Redesigning a minibinder against Lacimicrobium alkaliphilum glutaredoxin

The starting design is a 68-residue minibinder that rests its second and third helices against the N-terminal helix of glutaredoxin from Lacimicrobium alkaliphilum.

Target sequence: MRIIVRYFFRAVRLILTPFMLLSEKLTTPKAIARSEEEQRAAEQAATKLALYQYRACPFCIKVRKEMARLGLPVEKRDALKNPIYRKELQQQGGKIKVPCLKIDQENGQALWLYESEQIKAWLQQRFEPGSVA

Starting design: DSKRELDRLMAELKKYMKDDGSYDVDKIEDVDDRLFDIVESGEVSEEDVRRVVFLLLAFEIKQFLIAL

Binder Phe36, Val53, Leu56, Leu57 and Phe64 cover a hydrophobic stripe running from target Val5 to Met20, while acidic side chains pair with target Arg6, Arg10 and Arg13. The binder loop around Tyr23 makes backbone hydrogen bonds to target Val98 and Ser116. All structures and effects on binding here are computed, not measured. Each mutant is built on the template, the best design so far, and compared with it.

1. Phe36→Arg/Leu57→Val/Ala67→Glu. Phe36 contacts target Val5, Arg6 and Phe9; Leu57 meets target Phe8 and Phe9; Ala67 meets target Met20 and Pro58. The mutant ranks far worse. It has no reliable pose, so the cause is uncertain, though placing charges on hydrophobic surfaces is a plausible one.

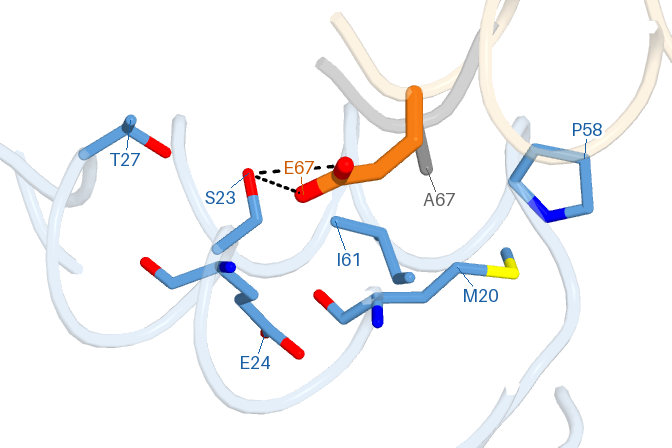
Ala67→Glu near target Met20 and Pro58, with the old side chain gray, the new one orange and target residues blue. Only one of the repeated predictions is pictured each time, with dashes for its possible hydrogen bonds; the description keeps to bonds found in a majority of the models.

2. Val49→Arg/Glu60→Asp/Phe64→Leu. Val49 touches target Arg2, Glu60 meets target Val12 and pairs with Arg13, and Phe64 covers target Leu16, Phe19 and Met20. Predicted binding is much weaker. Asp60 keeps the salt bridge, but Leu64 loses target Met20, and Arg49 sits near target Arg2, probably repelling it.

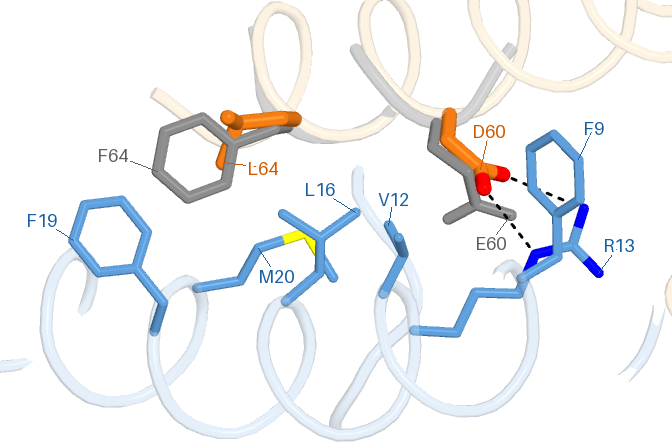
Glu60→Asp and Phe64→Leu with target Arg13, Leu16, Phe19 and Met20.

3. Glu29→His/Ile66→Val/Leu68→Ile. Glu29 grazes target Leu80, Leu68 grazes target Ser23 and Lys65, and Ile66 contacts target Pro58, Phe59 and Lys62. The ranking hardly moves. His29 and Ile68 settle against target Leu80 and Ser23 respectively, perhaps offsetting Val66's loss of target Lys62.

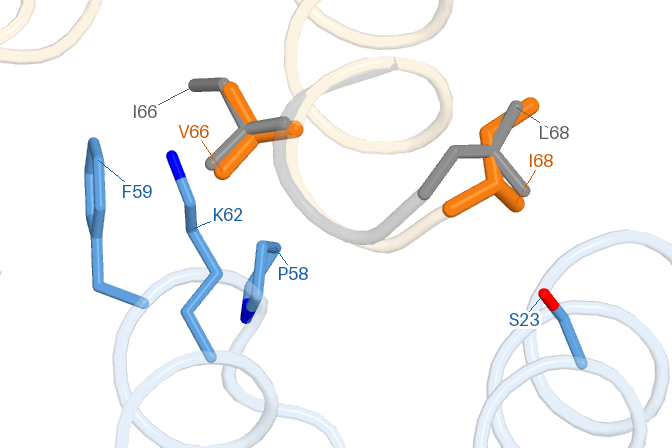
Ile66→Val and Leu68→Ile with target Ser23, Pro58, Phe59 and Lys62.

4. Tyr23→Val/Glu40→Tyr/Glu46→Gln. Tyr23 lies on target Pro58 and Phe59, Glu40 touches target Ile3 and pairs with Arg6, and Glu46 brushes target Arg2. This mutant underperforms in silico. Val23 trades target Pro58 for Cys57, and Gln46 hydrogen-bonds to target Arg2. Tyr40 forfeits the salt bridge, a likely cost.

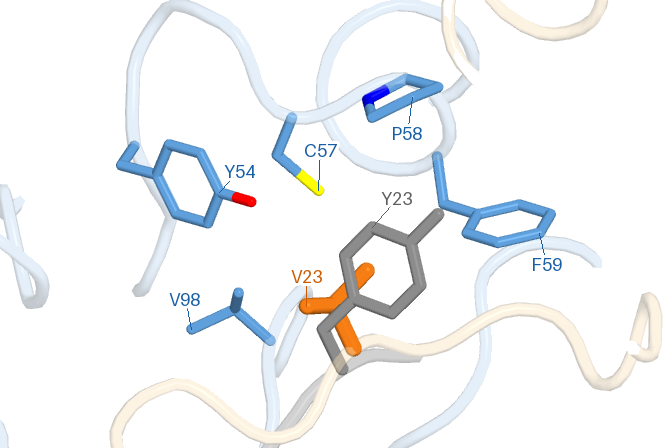
Tyr23→Val with target Cys57, Pro58, Phe59 and Val98.

5. Leu57→Met/Phe64→Leu. Leu57 rests on target Phe8 and Phe9, and Phe64 on target Leu16, Phe19 and Met20. Predicted binding is about the same. Met57 keeps both aromatic partners, while Leu64 retains only target Phe19, suggesting that position 64 can manage without a ring.

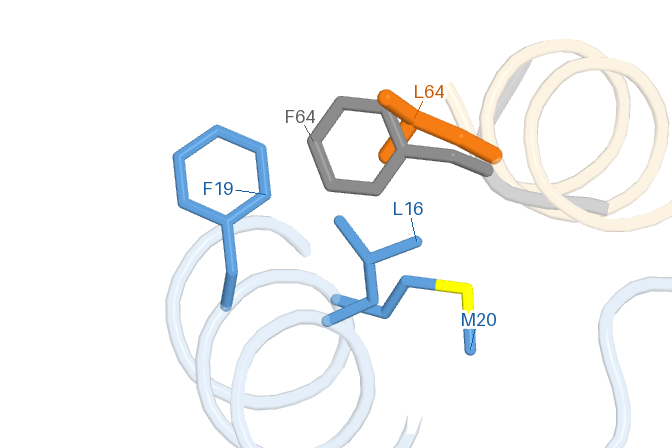
Phe64→Leu with target Leu16, Phe19 and Met20.

6. Asp19→Thr/Glu60→Ala/Phe64→Tyr. Asp19 touches target Phe59, Glu60 engages target Val12 and Arg13, and Phe64 covers target Leu16, Phe19 and Met20. The mutant ranks about level with the template, still the starting design. Thr19 and Ala60 make little contact, and Tyr64 meets target Leu16 and Ser23. The Glu60 salt bridge appears dispensable, although a new hydrogen bond from binder Ser22 to target Glu115 may compensate.

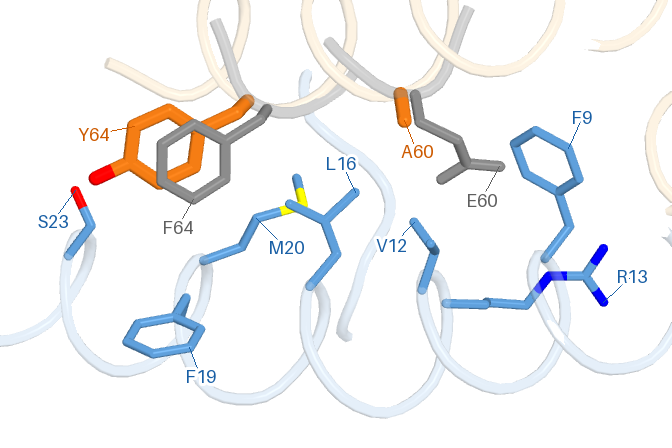
Phe64→Tyr and Glu60→Ala with target Val12, Arg13, Leu16 and Ser23.

7. Tyr23→Met/Asp32→Glu. Tyr23 sits against target Pro58 and Phe59, and Asp32 pairs with target Arg13. The mutant outperforms the template in silico and replaces it. Met23 contacts target Tyr54, Cys57 and Phe59 with its backbone bond intact, and Glu32 keeps the salt bridge. Methionine's flexibility or glutamate's longer reach could explain the gain.

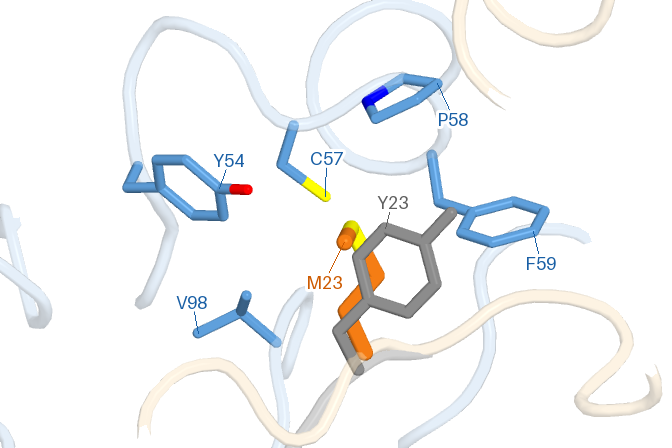
Tyr23→Met with target Tyr54, Cys57, Pro58 and Phe59.

8. Asp26→Thr/Phe36→Gly/Phe59→Tyr. Asp26 pairs with target Arg86, Phe36 covers target Val5, Arg6 and Phe9, and binder Phe59 skims target Arg13. Predicted binding is far weaker. None of the new residues makes substantial contact. Glycine removes a large hydrophobic surface and tends to destabilize helices, probably compounding the lost salt bridge.

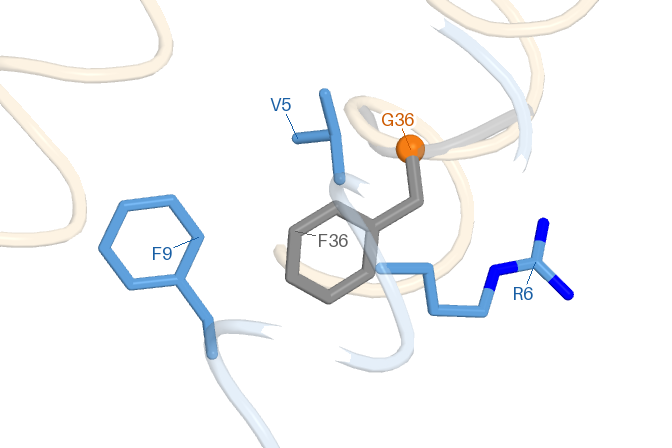
Phe36→Gly with target Val5, Arg6 and Phe9.

9. Glu46→Ile/Leu57→Val/Phe59→Ile. In this template Glu46 pairs with target Arg2, Leu57 touches target Phe9, and binder Phe59 skims target Arg13. The result ranks far worse. Ile46 loses the salt bridge, Val57 still reaches target Phe9, and Ile59 has no lasting partner. Adding three β-branched residues may also strain the third helix.

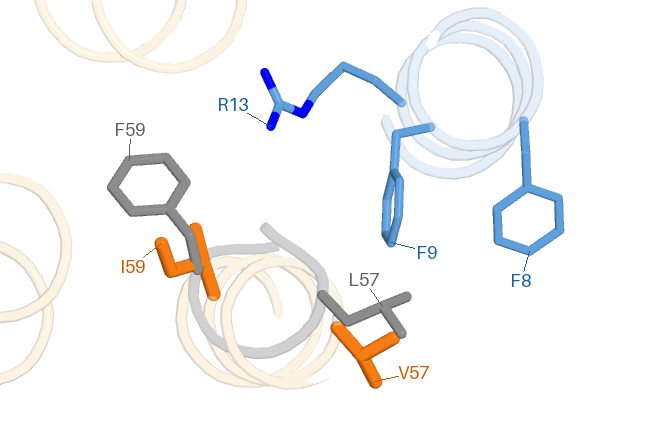
Binder Leu57→Val and Phe59→Ile with target Phe8, Phe9 and Arg13.

10. Glu40→Asp/Val49→Leu/Val53→Leu. Glu40 engages target Ile3 and Arg6, Val49 touches target Arg2, and Val53 meets target Val5 and Phe9. In silico, the mutant underperforms badly. Asp40 keeps the salt bridge and Leu53 its partners, while Leu49 and the backbone of binder Val44 release target Arg2. These modest shifts do not fully explain so large a drop.

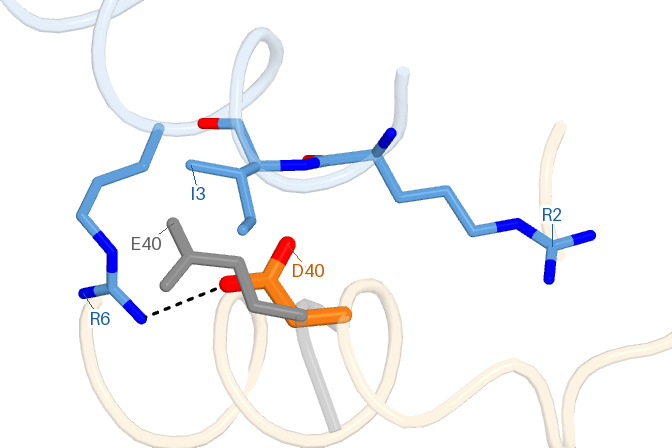
Glu40→Asp with target Arg2, Ile3 and Arg6.

11. Met23→Thr/Leu56→Trp/Glu60→Val. Met23 contacts target Tyr54, Cys57 and Phe59, Leu56 meets target Phe9, and Glu60 engages target Val12 and Arg13. The mutant ranks much worse. Thr23 keeps only its backbone bond, and Val60 makes little contact. Trp56 spans target Phe9, Val12 and Arg13, but its bulk may be why binder Val53 and Leu57 lose contacts.

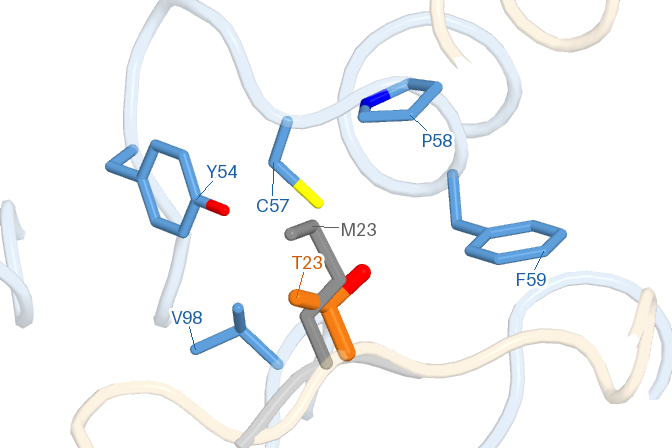
Met23→Thr with target Tyr54, Cys57, Phe59 and Val98.

12. Gly21→Phe/Val49→Thr/Phe64→Leu. Gly21 bonds to the backbone of target Ser116, Val49 touches target Arg2, and Phe64 covers target Leu16, Phe19 and Met20. Predicted binding is weaker. Phe21 takes target Cys57 and Phe59 from binder Met23, which also loses its backbone bond, suggesting an unfavorable loop rearrangement. Thr49 disengages, and Leu64 holds only target Phe19.

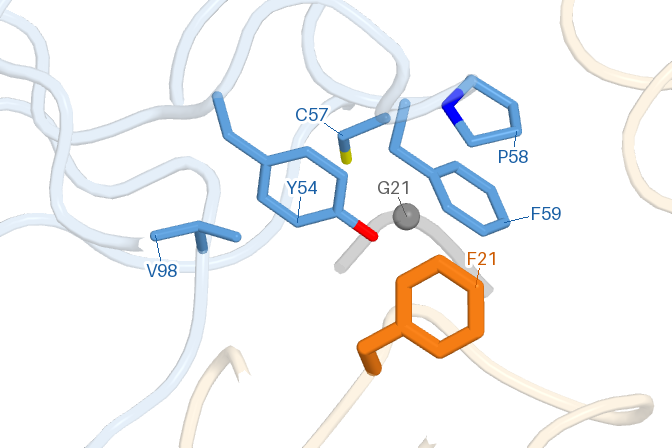
Gly21→Phe near target Cys57, Phe59 and Val98, with the old binder laid onto the new pose.

13. Val25→Phe/Glu60→His/Gln63→Asn. Val25 touches target Tyr54, Glu60 engages target Val12 and Arg13, and Gln63 meets target Pro58. This mutant ranks better and becomes the template. Phe25 nestles among target Tyr54, Ala79, Leu80, Arg86, Leu89, Ile96, Lys97 and Val98. His60 lies on target Phe9 and Val12, and Asn63 keeps its partner. Filling the largely hydrophobic pocket is a likely benefit, though no mutant isolates it.

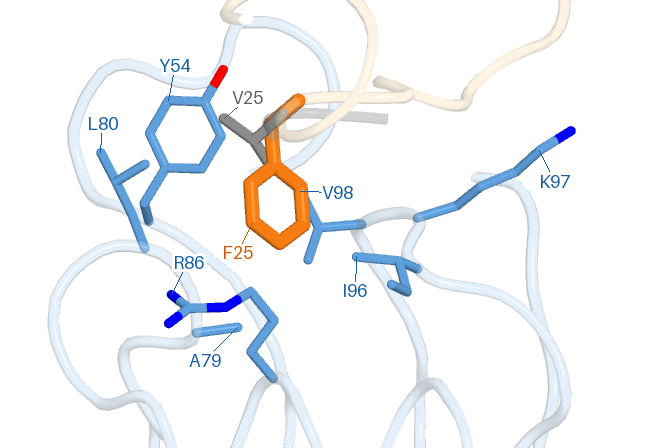
Val25→Phe with target Tyr54, Leu80, Arg86, Ile96 and Val98.

14. Glu29→Tyr/Lys62→Arg/Asn63→Thr. Binder Glu29 and Lys62 have no lasting partners, while Asn63 touches target Pro58. Predicted binding is stronger, and all three changes carry forward. Tyr29 lies against target Arg13 and Leu80, Arg62 brushes target Phe59, and Thr63 stays on target Pro58. The ring may help by spanning two parts of the site, and a new salt bridge from binder Asp19 to target Lys97 may contribute.

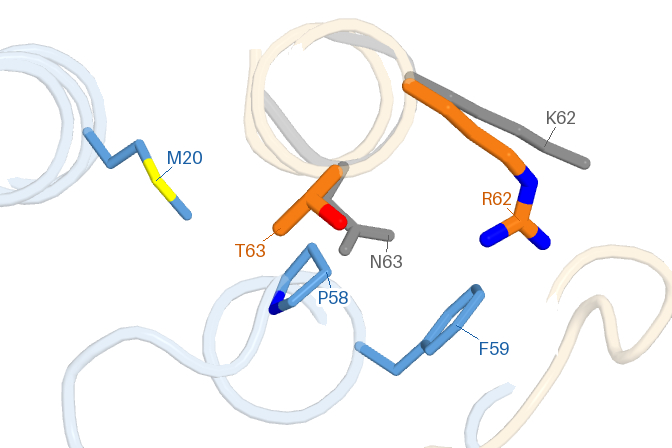
Asn63→Thr and Lys62→Arg with target Met20, Pro58 and Phe59.

15. Asp19→Asn/Asp26→Phe/Phe36→Glu. Asp19 pairs with target Lys97 near Glu115, Asp26 touches target Ile96, and Phe36 covers target Val5, Arg6 and Phe9. The mutant underperforms in silico. Asn19 loses its salt bridge, and Phe26 meets target Arg86. Glu36 pairs with target Arg6 and Arg10, which may be a poor exchange for hydrophobic packing.

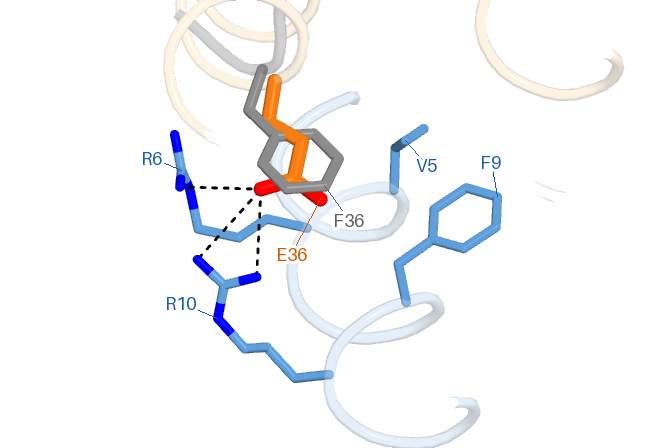
Phe36→Glu with target Val5, Arg6, Phe9 and Arg10.

16. Glu32→Gln/Leu57→Ser/Phe64→Leu. Glu32 pairs with target Arg13, Leu57 meets target Phe8 and Phe9, and Phe64 covers target Leu16, Phe19 and Met20. The combination ranks worse. Gln32 disengages, Ser57 scarcely reaches target Phe9, and Leu64 loses target Met20. Since mutant 5 tolerates Leu64, the other changes are the likelier causes.

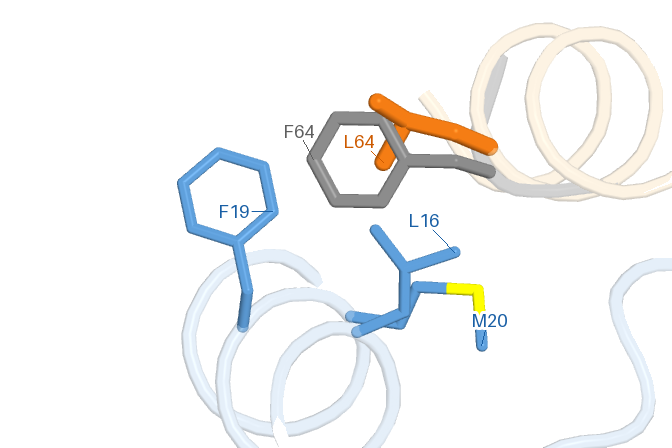
Phe64→Leu beside target Leu16, Phe19 and Met20.

17. Ser22→Thr/Glu32→Asp/Leu57→Ala. Ser22 touches target Lys97, Glu32 pairs with target Arg13, and Leu57 meets target Phe8 and Phe9. Predicted binding is much weaker. Thr22 and Asp32 keep their partners, but Ala57 loses target Phe8, and binder Asp19 and Gly21 lose their bonds to target Lys97 and Ser116. Thinner packing and a looser loop may both matter.

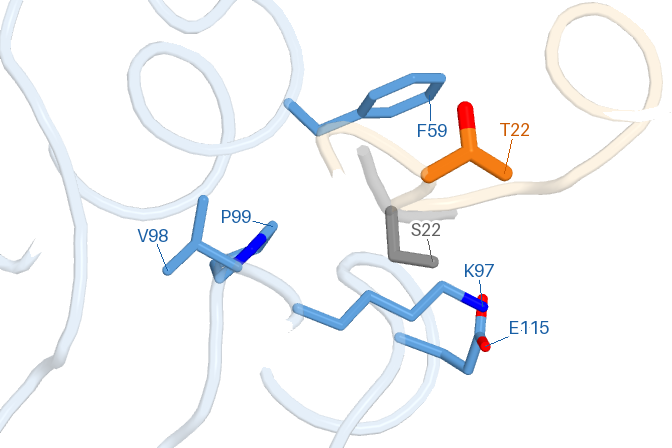
Ser22→Thr with target Lys97, Val98 and Glu115.

18. Asp24→Thr/Glu40→Trp/Leu68→Asn. Asp24 rests on target Lys97, Glu40 engages target Ile3 and Arg6, and Leu68 grazes target Ser23. The mutant ranks far worse. Its placement is too uncertain for contacts to explain why, although tryptophan cannot supply the salt bridge to target Arg6.

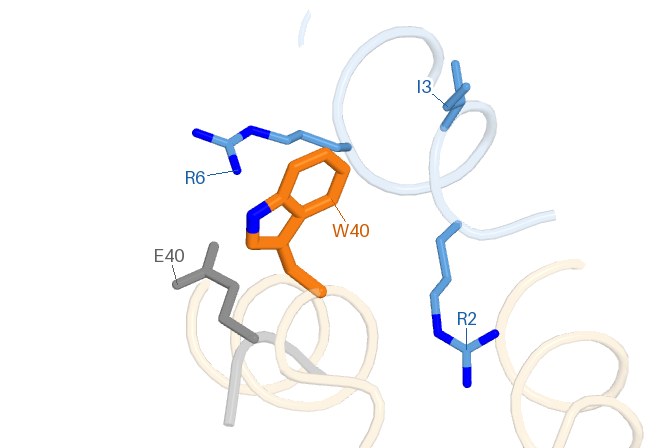
Glu40→Trp with target Arg2, Ile3 and Arg6.

19. Asp19→Trp/Glu32→His/Ala67→Val. Asp19 and Glu32 pair with target Lys97 and Arg13 respectively, and Ala67 touches target Met20 and Pro58. In silico, this mutant underperforms by a wide margin. Val67 adds target Ile61, but both salt bridges disappear, probably outweighing the extra packing.

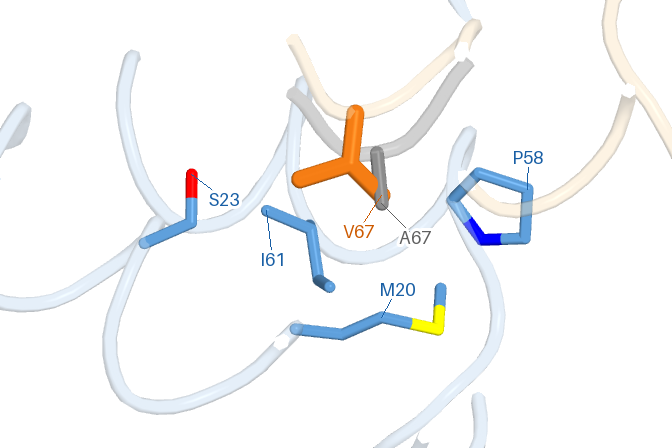
Ala67→Val with target Met20, Pro58 and Ile61.

The best design is mutant 14, which ranks far better than the start and has a confidently predicted interface. It carries Tyr23→Met/Val25→Phe/Glu29→Tyr/Asp32→Glu/Glu60→His/Lys62→Arg/Gln63→Thr.

Final design: DSKRELDRLMAELKKYMKDDGSMDFDKIYDVEDRLFDIVESGEVSEEDVRRVVFLLLAFHIRTFLIAL

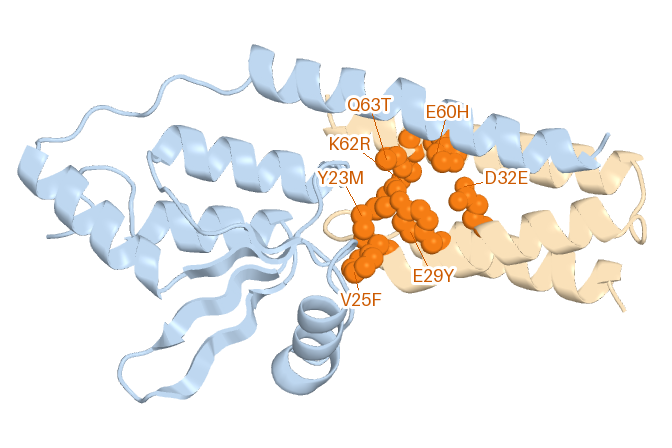
The final complex, with the target pale blue, the binder pale orange and side chains that differ from the start as orange spheres.

Because changes always come in groups, preferences at single positions are inferences. Along the target's N-terminal helix, the predictions favor hydrophobic cover: binder Phe36, Val53 and Leu56 around target Phe9, leucine or methionine at 57, and a sizeable side chain at 64. They also favor glutamates at binder 32, 40 and 46, facing target Arg13, Arg6 and Arg2 respectively, with Val49 beside the last. Binder position 60 needs no acid.

Across the rest of the site, the predictions favor a binder loop with Gly21 and Met23 that keeps its backbone bonds, Phe25 in the pocket by target Tyr54, and Tyr29 against target Arg13 and Leu80. They disfavor charge or glycine at binder 36, short side chains at 57, β-branched ones at 23, rings at 21 or 40, and positive charge beside target Arg2.